The target is a flavodoxin domain-containing protein from Spirochaetaceae.

Target sequence: MRVAVVFFAGAKRNKVRDLAQGVADSLERQGHAVTLIDGDQSRNTKLTVYDYLVLGTSVTSPFRGRIDSRIGEFLSQAGNLLGKKSFAFVVNAPFGAQRGLSRLMDFMEREGLFLRFSEILRSREEADQVVRRLKIDR

Starting minibinder sequence: HLSEEQKENIREMIKLMERFIEALDEDKIEEAKEVIKEIKEEAEKFEKEIKMGIMELVEKAKEGFDPERKEEVMEAVEIFVEDIKKELQ

Nothing here has been measured at the bench, so the structures and the effects on binding are all computed predictions.

## Design 1: Ile84

Alanine in place of Ile84 in the binder is predicted to strengthen binding. This position in helix 4 rests against Phe63, on a target loop, with either side chain. With alanine, the binder's Ile10 also reaches Phe63, its Phe80 meets target Pro62, and its Glu49 gains a backbone hydrogen bond with target Arg99. The smaller side chain probably lets the loop settle closer. The swap is carried forward.

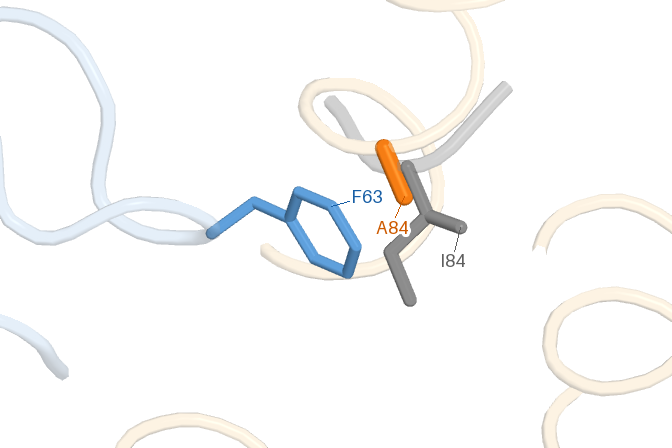
Alanine in place of Ile84 beside target Phe63, with the old side chain gray, the new one orange and the target blue. In every panel, a dashed line is a polar contact in that particular model; the text goes by what most predictions agree on, which may be fewer bonds.

## Design 2: Glu47 and Ile50

Should the binder carry alanine in place of Glu47 and phenylalanine in place of Ile50, its affinity is expected to fall below that of the best design so far. Glu47, in a binder loop, forms a salt bridge with target Arg64, whereas alanine makes no lasting contact. In helix 3, Phe50 touches target Phe63 and Arg64 just as isoleucine does. The lost charge pair is a plausible cause, but the two effects can't be separated. Both swaps are dropped.

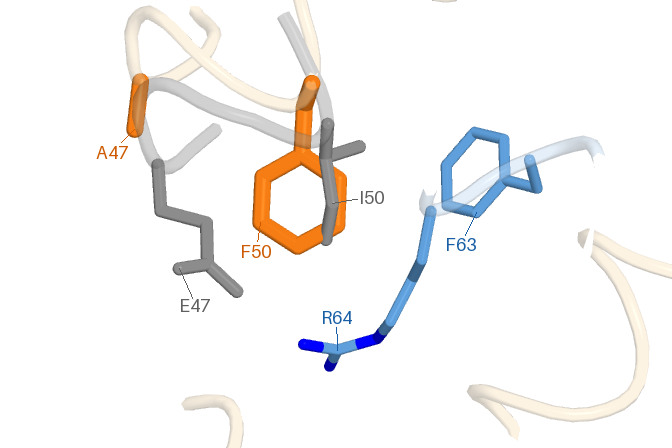
Alanine in place of Glu47 and phenylalanine in place of Ile50, with target Phe63 and Arg64.

## Design 3: Ala84

Leucine in place of Ala84, compared with the best design so far, produces much looser predicted binding. Alanine sits against target Phe63, but with leucine no reliable complex emerges. Since isoleucine also does worse than alanine here, the likely reading is that Phe63 leaves little room. Alanine stays.

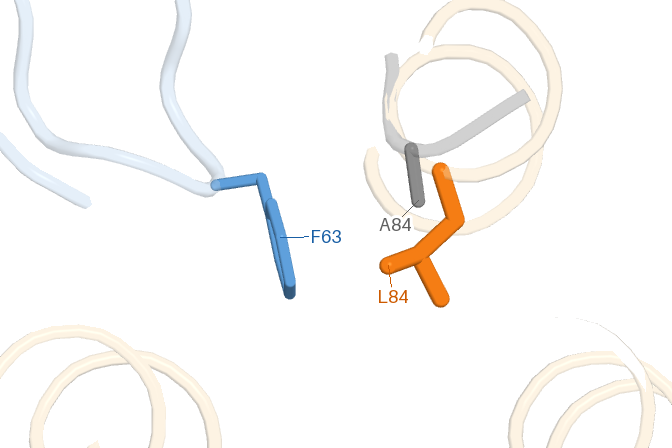
Leucine in place of Ala84, next to target Phe63.

## Design 4: Ile50

With glutamine in place of Ile50, modelled binding more or less stays put. Isoleucine lies against target Phe63 and Arg64; glutamine still touches Phe63 and hydrogen bonds to its backbone and to Arg64. Binder Glu87 also gains a salt bridge with target Arg66. In exchange, the binder loses Glu47's salt bridge with Arg64, along with the contacts its Glu49 and Met52 make with target Arg99. The gains and losses seem to cancel, and Ile50 is retained.

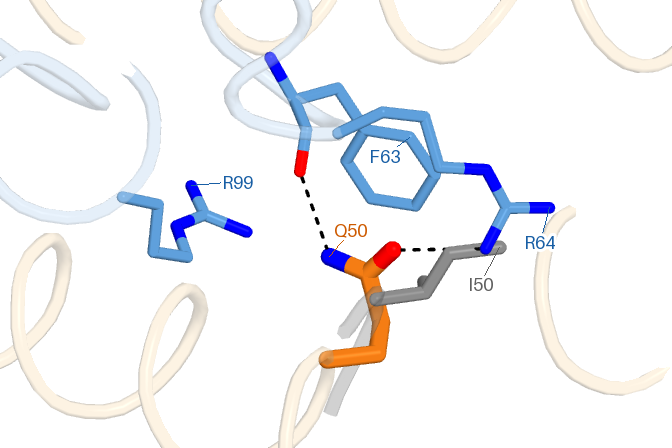
Glutamine in place of Ile50, with target Phe63, Arg64 and Arg99.

## Design 5: Gly53 and Ala84

For the variant with tryptophan in place of Gly53 and threonine in place of Ala84, predicted affinity is far lower than for the best design so far. Gly53, in helix 3, only grazes target Phe63 and Arg99, while Ala84 contacts Phe63. The variant can't be placed on the target with confidence. Tryptophan may crowd a narrow gap, and branched, polar threonine may suit Phe63 poorly. Either could be responsible, and neither is kept.

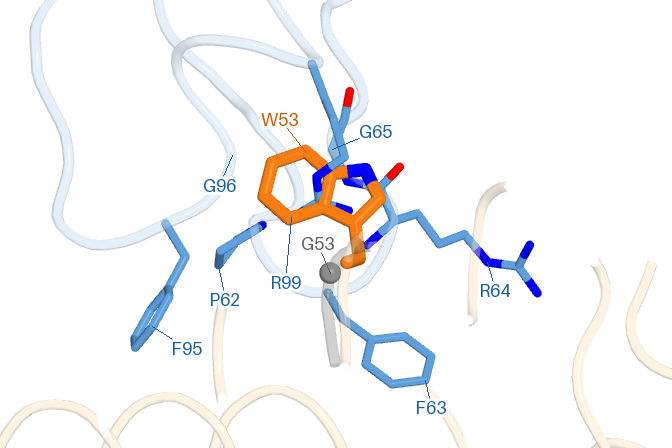
Tryptophan in place of Gly53, overlaid on the earlier pose near target Phe63, Phe95 and Arg99.

## Design 6: Glu56

The computed outcome of isoleucine in place of Glu56 is strongly negative for binding. From helix 3, the glutamate hydrogen bonds to the backbone of target Gly96 and forms a salt bridge with target Arg99. A hydrocarbon side chain can do neither, which probably explains why no convincing bound arrangement appears. Glu56 stays.

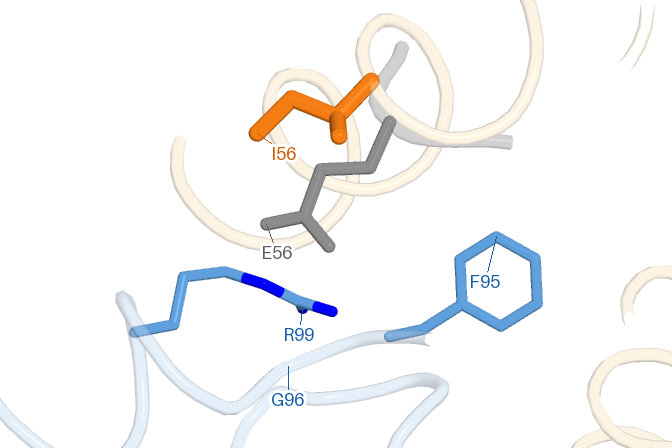
Isoleucine in place of Glu56, overlaid on the earlier pose with target Phe95, Gly96 and Arg99.

## Design 7: Glu87

Leucine in place of Glu87 is predicted to weaken binding greatly. This helix 4 glutamate lies along target Phe63 and Arg64 and pairs with the arginine's positive charge. The leucine variant gives no trustworthy complex and is dropped. Leucine could in principle supply packing, so the charge looks like the important loss.

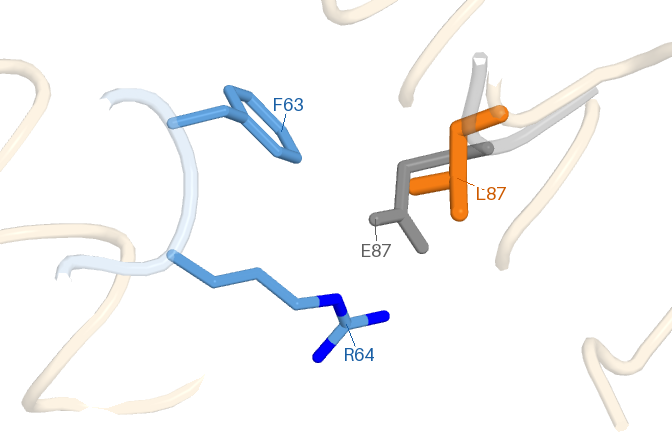
Leucine in place of Glu87, overlaid on the earlier pose with target Phe63 and Arg64.

## Design 8: Glu56 and Leu57

Should the binder carry aspartate in place of Glu56 and arginine in place of Leu57, its affinity is expected to fall sharply. The variant's position on the target is uncertain. Aspartate keeps the charge but is one carbon shorter, perhaps too short to reach both Gly96 and Arg99 on the target. Leu57 only brushes target Phe95, and arginine there might repel Arg99. The blame can't be assigned to one swap, and both are discarded.

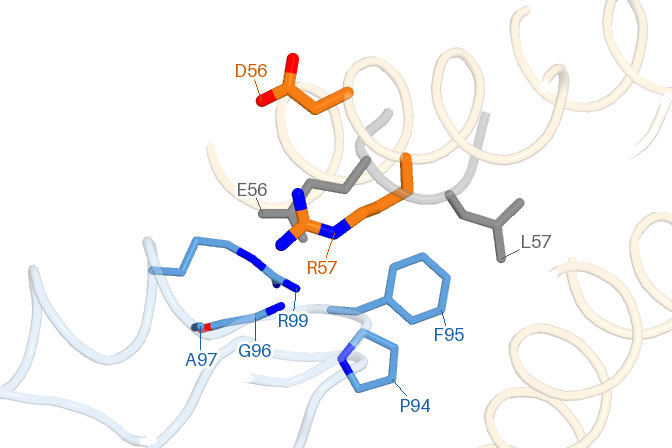
Aspartate in place of Glu56 and arginine in place of Leu57, overlaid on the earlier pose near target Phe95, Gly96 and Arg99.

## Design 9: Glu56 and Leu57

Leucine in place of Glu56 plus isoleucine in place of Leu57, compared with the best design so far, produces far looser predicted binding. There is no dependable complex to inspect. The swap at 57 is chemically mild, while the one at 56 removes the carboxylate that holds target Gly96 and Arg99. Design 6 makes the latter the likelier cause, though it isn't isolated here. Neither goes forward.

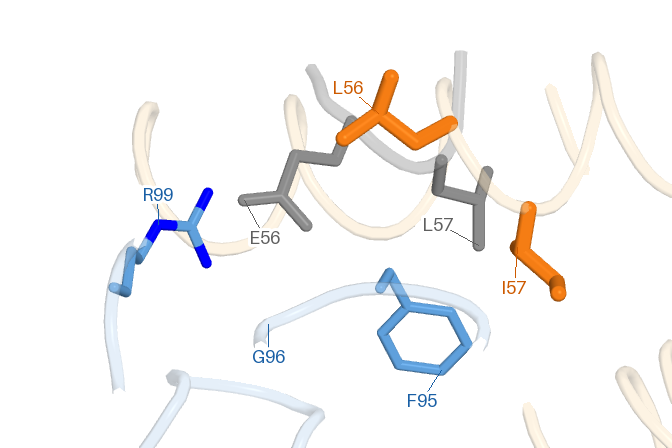
Leucine in place of Glu56 and isoleucine in place of Leu57, with target Phe95, Gly96 and Arg99.

## Design 10: Glu56

With glycine in place of Glu56, modelled binding goes down steeply. The side chain that links to target Gly96 and Arg99 is gone, and the binder finds no clear seat. Glycine can't cause crowding, so this points to the missing interactions, although it may also destabilize helix 3. The swap is dropped.

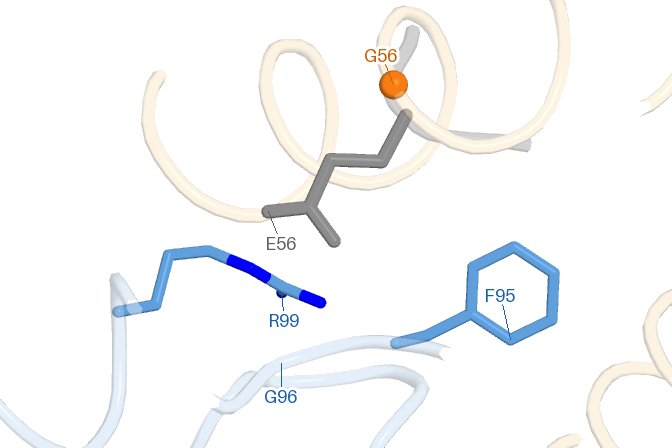
Glycine in place of Glu56, overlaid on the earlier pose with target Phe95, Gly96 and Arg99.

## Design 11: Asp83

For the variant with asparagine in place of Asp83, predicted affinity is far lower. Asp83, in helix 4, nestles against target Ser61, Pro62 and Phe63, hydrogen bonding to Ser61 and to the Phe63 backbone. Asparagine is nearly the same size, yet yields no reliable complex. It removes the charge and turns one acceptor into a donor, which suggests that this loop needs a carboxylate. Asp83 stays.

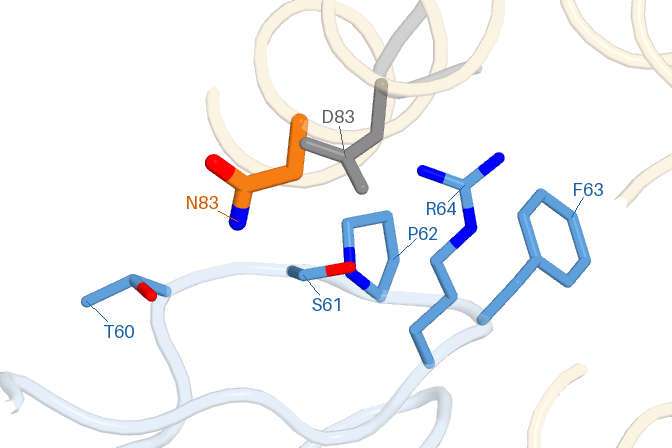
Asparagine in place of Asp83, with target Ser61, Pro62 and Phe63.

## Design 12: Glu56

Computed against the best design so far, arginine in place of Glu56 is strongly negative for binding. No bound structure is well supported. Arginine can't stand in for glutamate as an acceptor at target Gly96, and it would presumably repel target Arg99. It is not kept.

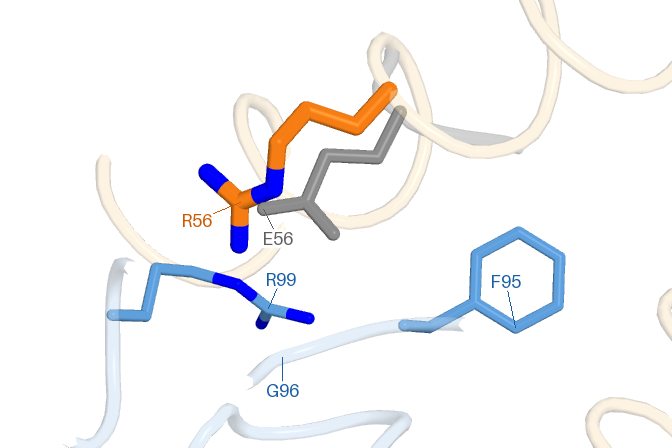
Arginine in place of Glu56, overlaid on the earlier pose with target Phe95, Gly96 and Arg99.

## Design 13: Glu56

Phenylalanine in place of Glu56 is predicted to weaken binding severely. A ring might seem a good partner for nearby target Phe95, but no credible complex forms. Any aromatic contact apparently can't make up for the polar links to target Gly96 and Arg99, so glutamate remains.

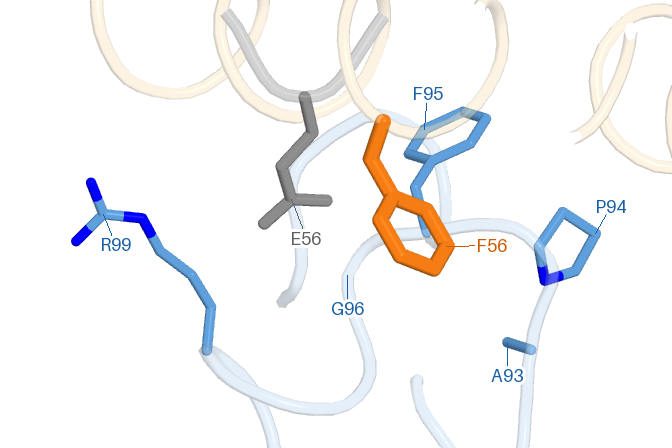
Phenylalanine in place of Glu56, near target Phe95, Gly96 and Arg99.

## Design 14: Gly53

Should the binder carry tyrosine in place of Gly53, its affinity is expected to drop a long way. Glycine makes only glancing contact with target Phe63 and Arg99, and the tyrosine variant has no settled placement. This swap comes alone, so it supports the idea from design 5 that a large ring doesn't fit here. Gly53 stays.

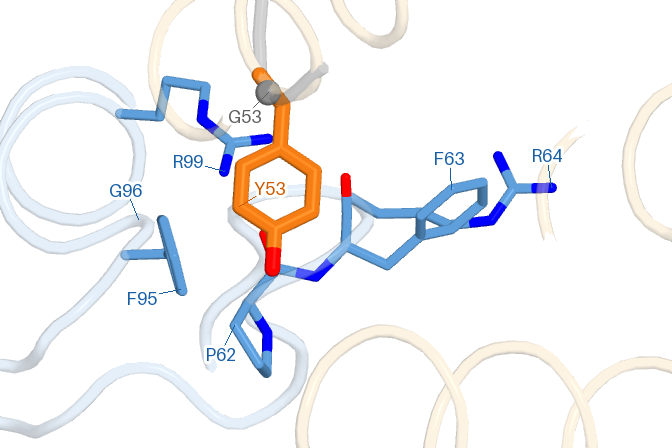
Tyrosine in place of Gly53, overlaid on the earlier pose near target Phe63, Phe95 and Arg99.

## Design 15: Phe80

Tyrosine in place of Phe80, compared with the best design so far, produces roughly equivalent predicted binding. Either ring reaches from helix 4 to target Pro62, Phe63 and Phe95. The added hydroxyl seems tolerated without contributing much, and phenylalanine is retained.

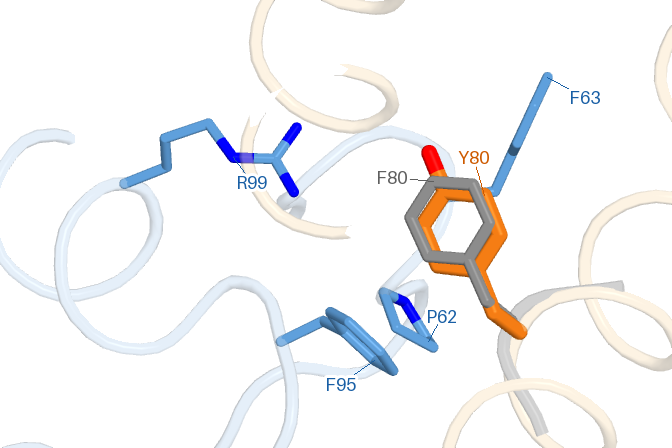
Tyrosine in place of Phe80, with target Pro62, Phe63, Phe95 and Arg99.

## Design 16: Gln6 and Glu44

With glutamate in place of Gln6 and aspartate in place of Glu44, modelled binding goes up. These positions, in helices 1 and 2, make no lasting target contact before or after, so contacts don't explain the gain. The extra negative charge at 6 might suit this arginine-rich site from a distance, but neither swap is tested alone. Both are carried forward.

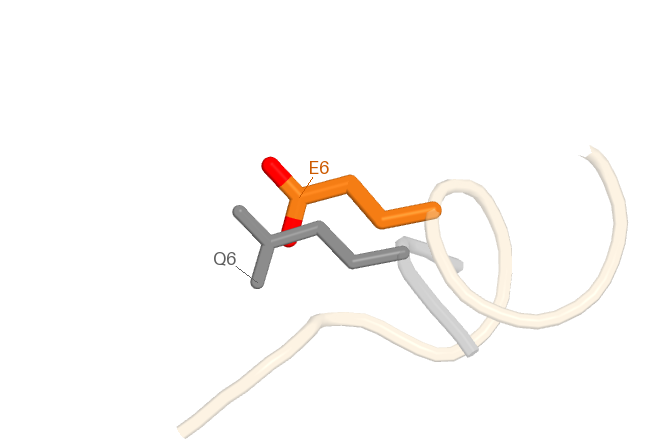
Glutamate in place of Gln6, with no target residue near enough to draw.

## Design 17: Ile10 and Ile79

For the variant with threonine in place of Ile10 and glutamate in place of Ile79, predicted affinity is lower than for the best design so far. Ile10, in helix 1, leans on target Phe63, and Ile79, in helix 4, skims target Pro62. Neither replacement keeps a steady contact. Reduced hydrophobic cover for that loop is a likely cause, though each swap's share is unknown. Both are dropped.

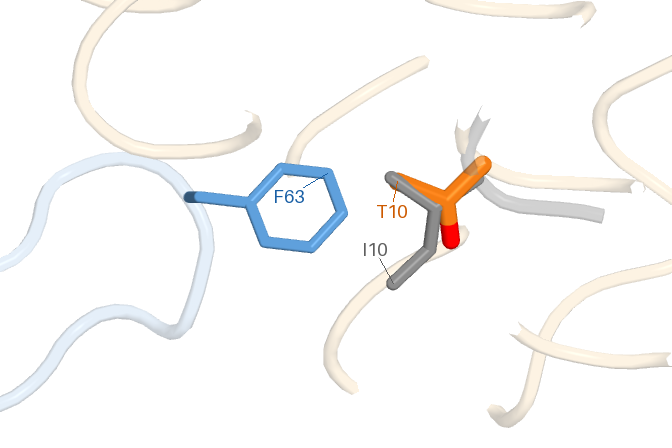
Threonine in place of Ile10, with target Phe63.

## Design 18: Phe20

The computed outcome of tyrosine in place of Phe20 is positive for binding. Neither ring at this helix 1 position holds a contact with the target, and elsewhere binder Glu49 loses its backbone hydrogen bond with target Arg99. The contacts therefore don't account for the improvement. Tyr20 is carried forward.

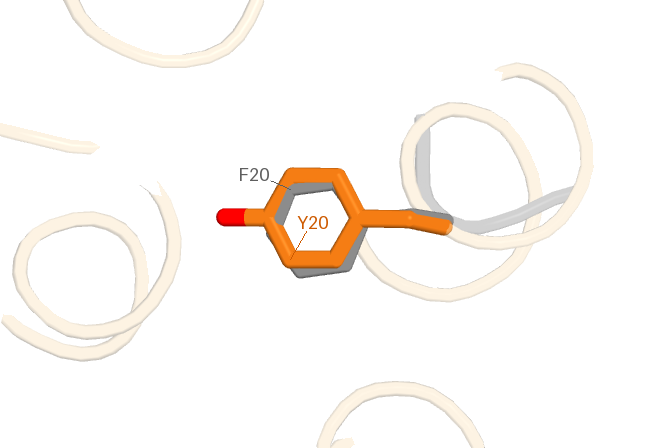
Tyrosine in place of Phe20, with no target residue near enough to draw.

## Design 19: Ile50

Glutamine in place of Ile50, now on the updated binder, is predicted to leave binding about as it is. Glutamine again keeps contact with target Phe63 and adds hydrogen bonds to its backbone and to target Arg64. Binder Glu87 gains a salt bridge with target Arg66, and binder Glu49 comes against target Arg99, but Glu47 and Glu49 both lose their salt bridges with Arg64. It looks like another even trade, and Ile50 stays.

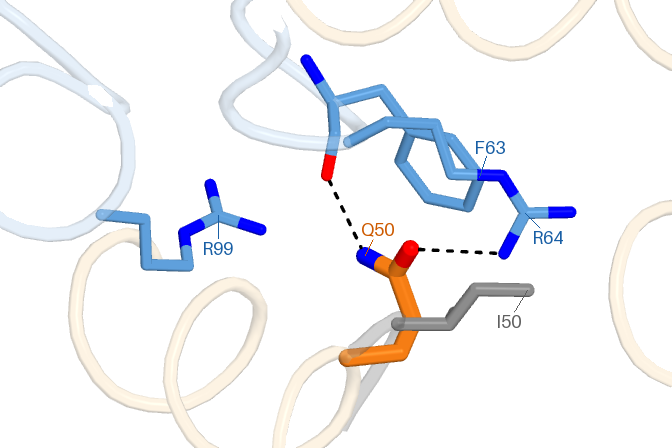
Glutamine in place of Ile50, beside target Phe63, Arg64 and Arg99.

## The final design

The best overall is design 18, with alanine in place of Ile84, glutamate in place of Gln6, aspartate in place of Glu44 and tyrosine in place of Phe20. It is predicted to bind far better than the starting binder, and its interface is modelled with confidence.

Final sequence: HLSEEEKENIREMIKLMERYIEALDEDKIEEAKEVIKEIKEEADKFEKEIKMGIMELVEKAKEGFDPERKEEVMEAVEIFVEDAKKELQ

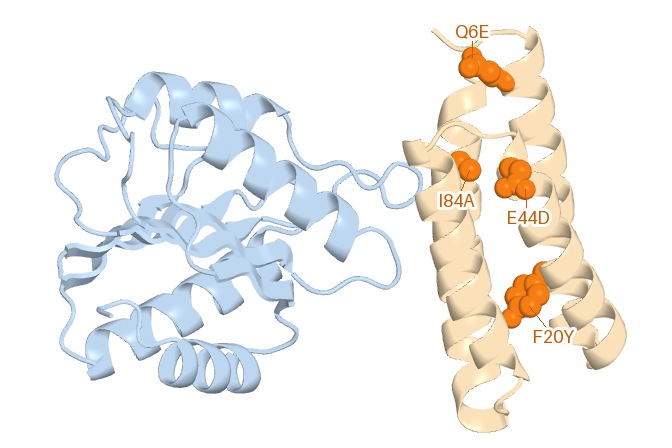
The whole final complex, with the target pale blue, the binder pale orange and the side chains that differ from the start as orange spheres.

## What this target wants

The predictions favor a binder that surrounds the target's two loop phenylalanines with nonpolar surface. Binder Ile10, Ile50 and Ala84 meet target Phe63, while binder Leu57, Lys60 and Ala76 meet target Phe95. An aromatic ring at binder position 80, either phenylalanine or tyrosine, spans both. Position 50 also accepts glutamine, without a net gain.

Around that patch, they favor well-placed acids on the binder: Glu56 for target Gly96 and Arg99, Asp83 for target Ser61 and the Phe63 backbone, and Glu87 for target Arg64. Every design that replaces one of these three fares far worse. Binder Glu47 and Glu49 add further salt bridges to the target's arginines.

They also favor keeping binder Gly53 and Ala84 small. The things to avoid are bulk at those two positions, loss of the key carboxylates, and probably polar replacements for the Ile10 and Ile79 pair. Away from the interface, Tyr20 and the combination of Glu6 and Asp44 improve predicted binding for reasons the contacts don't reveal.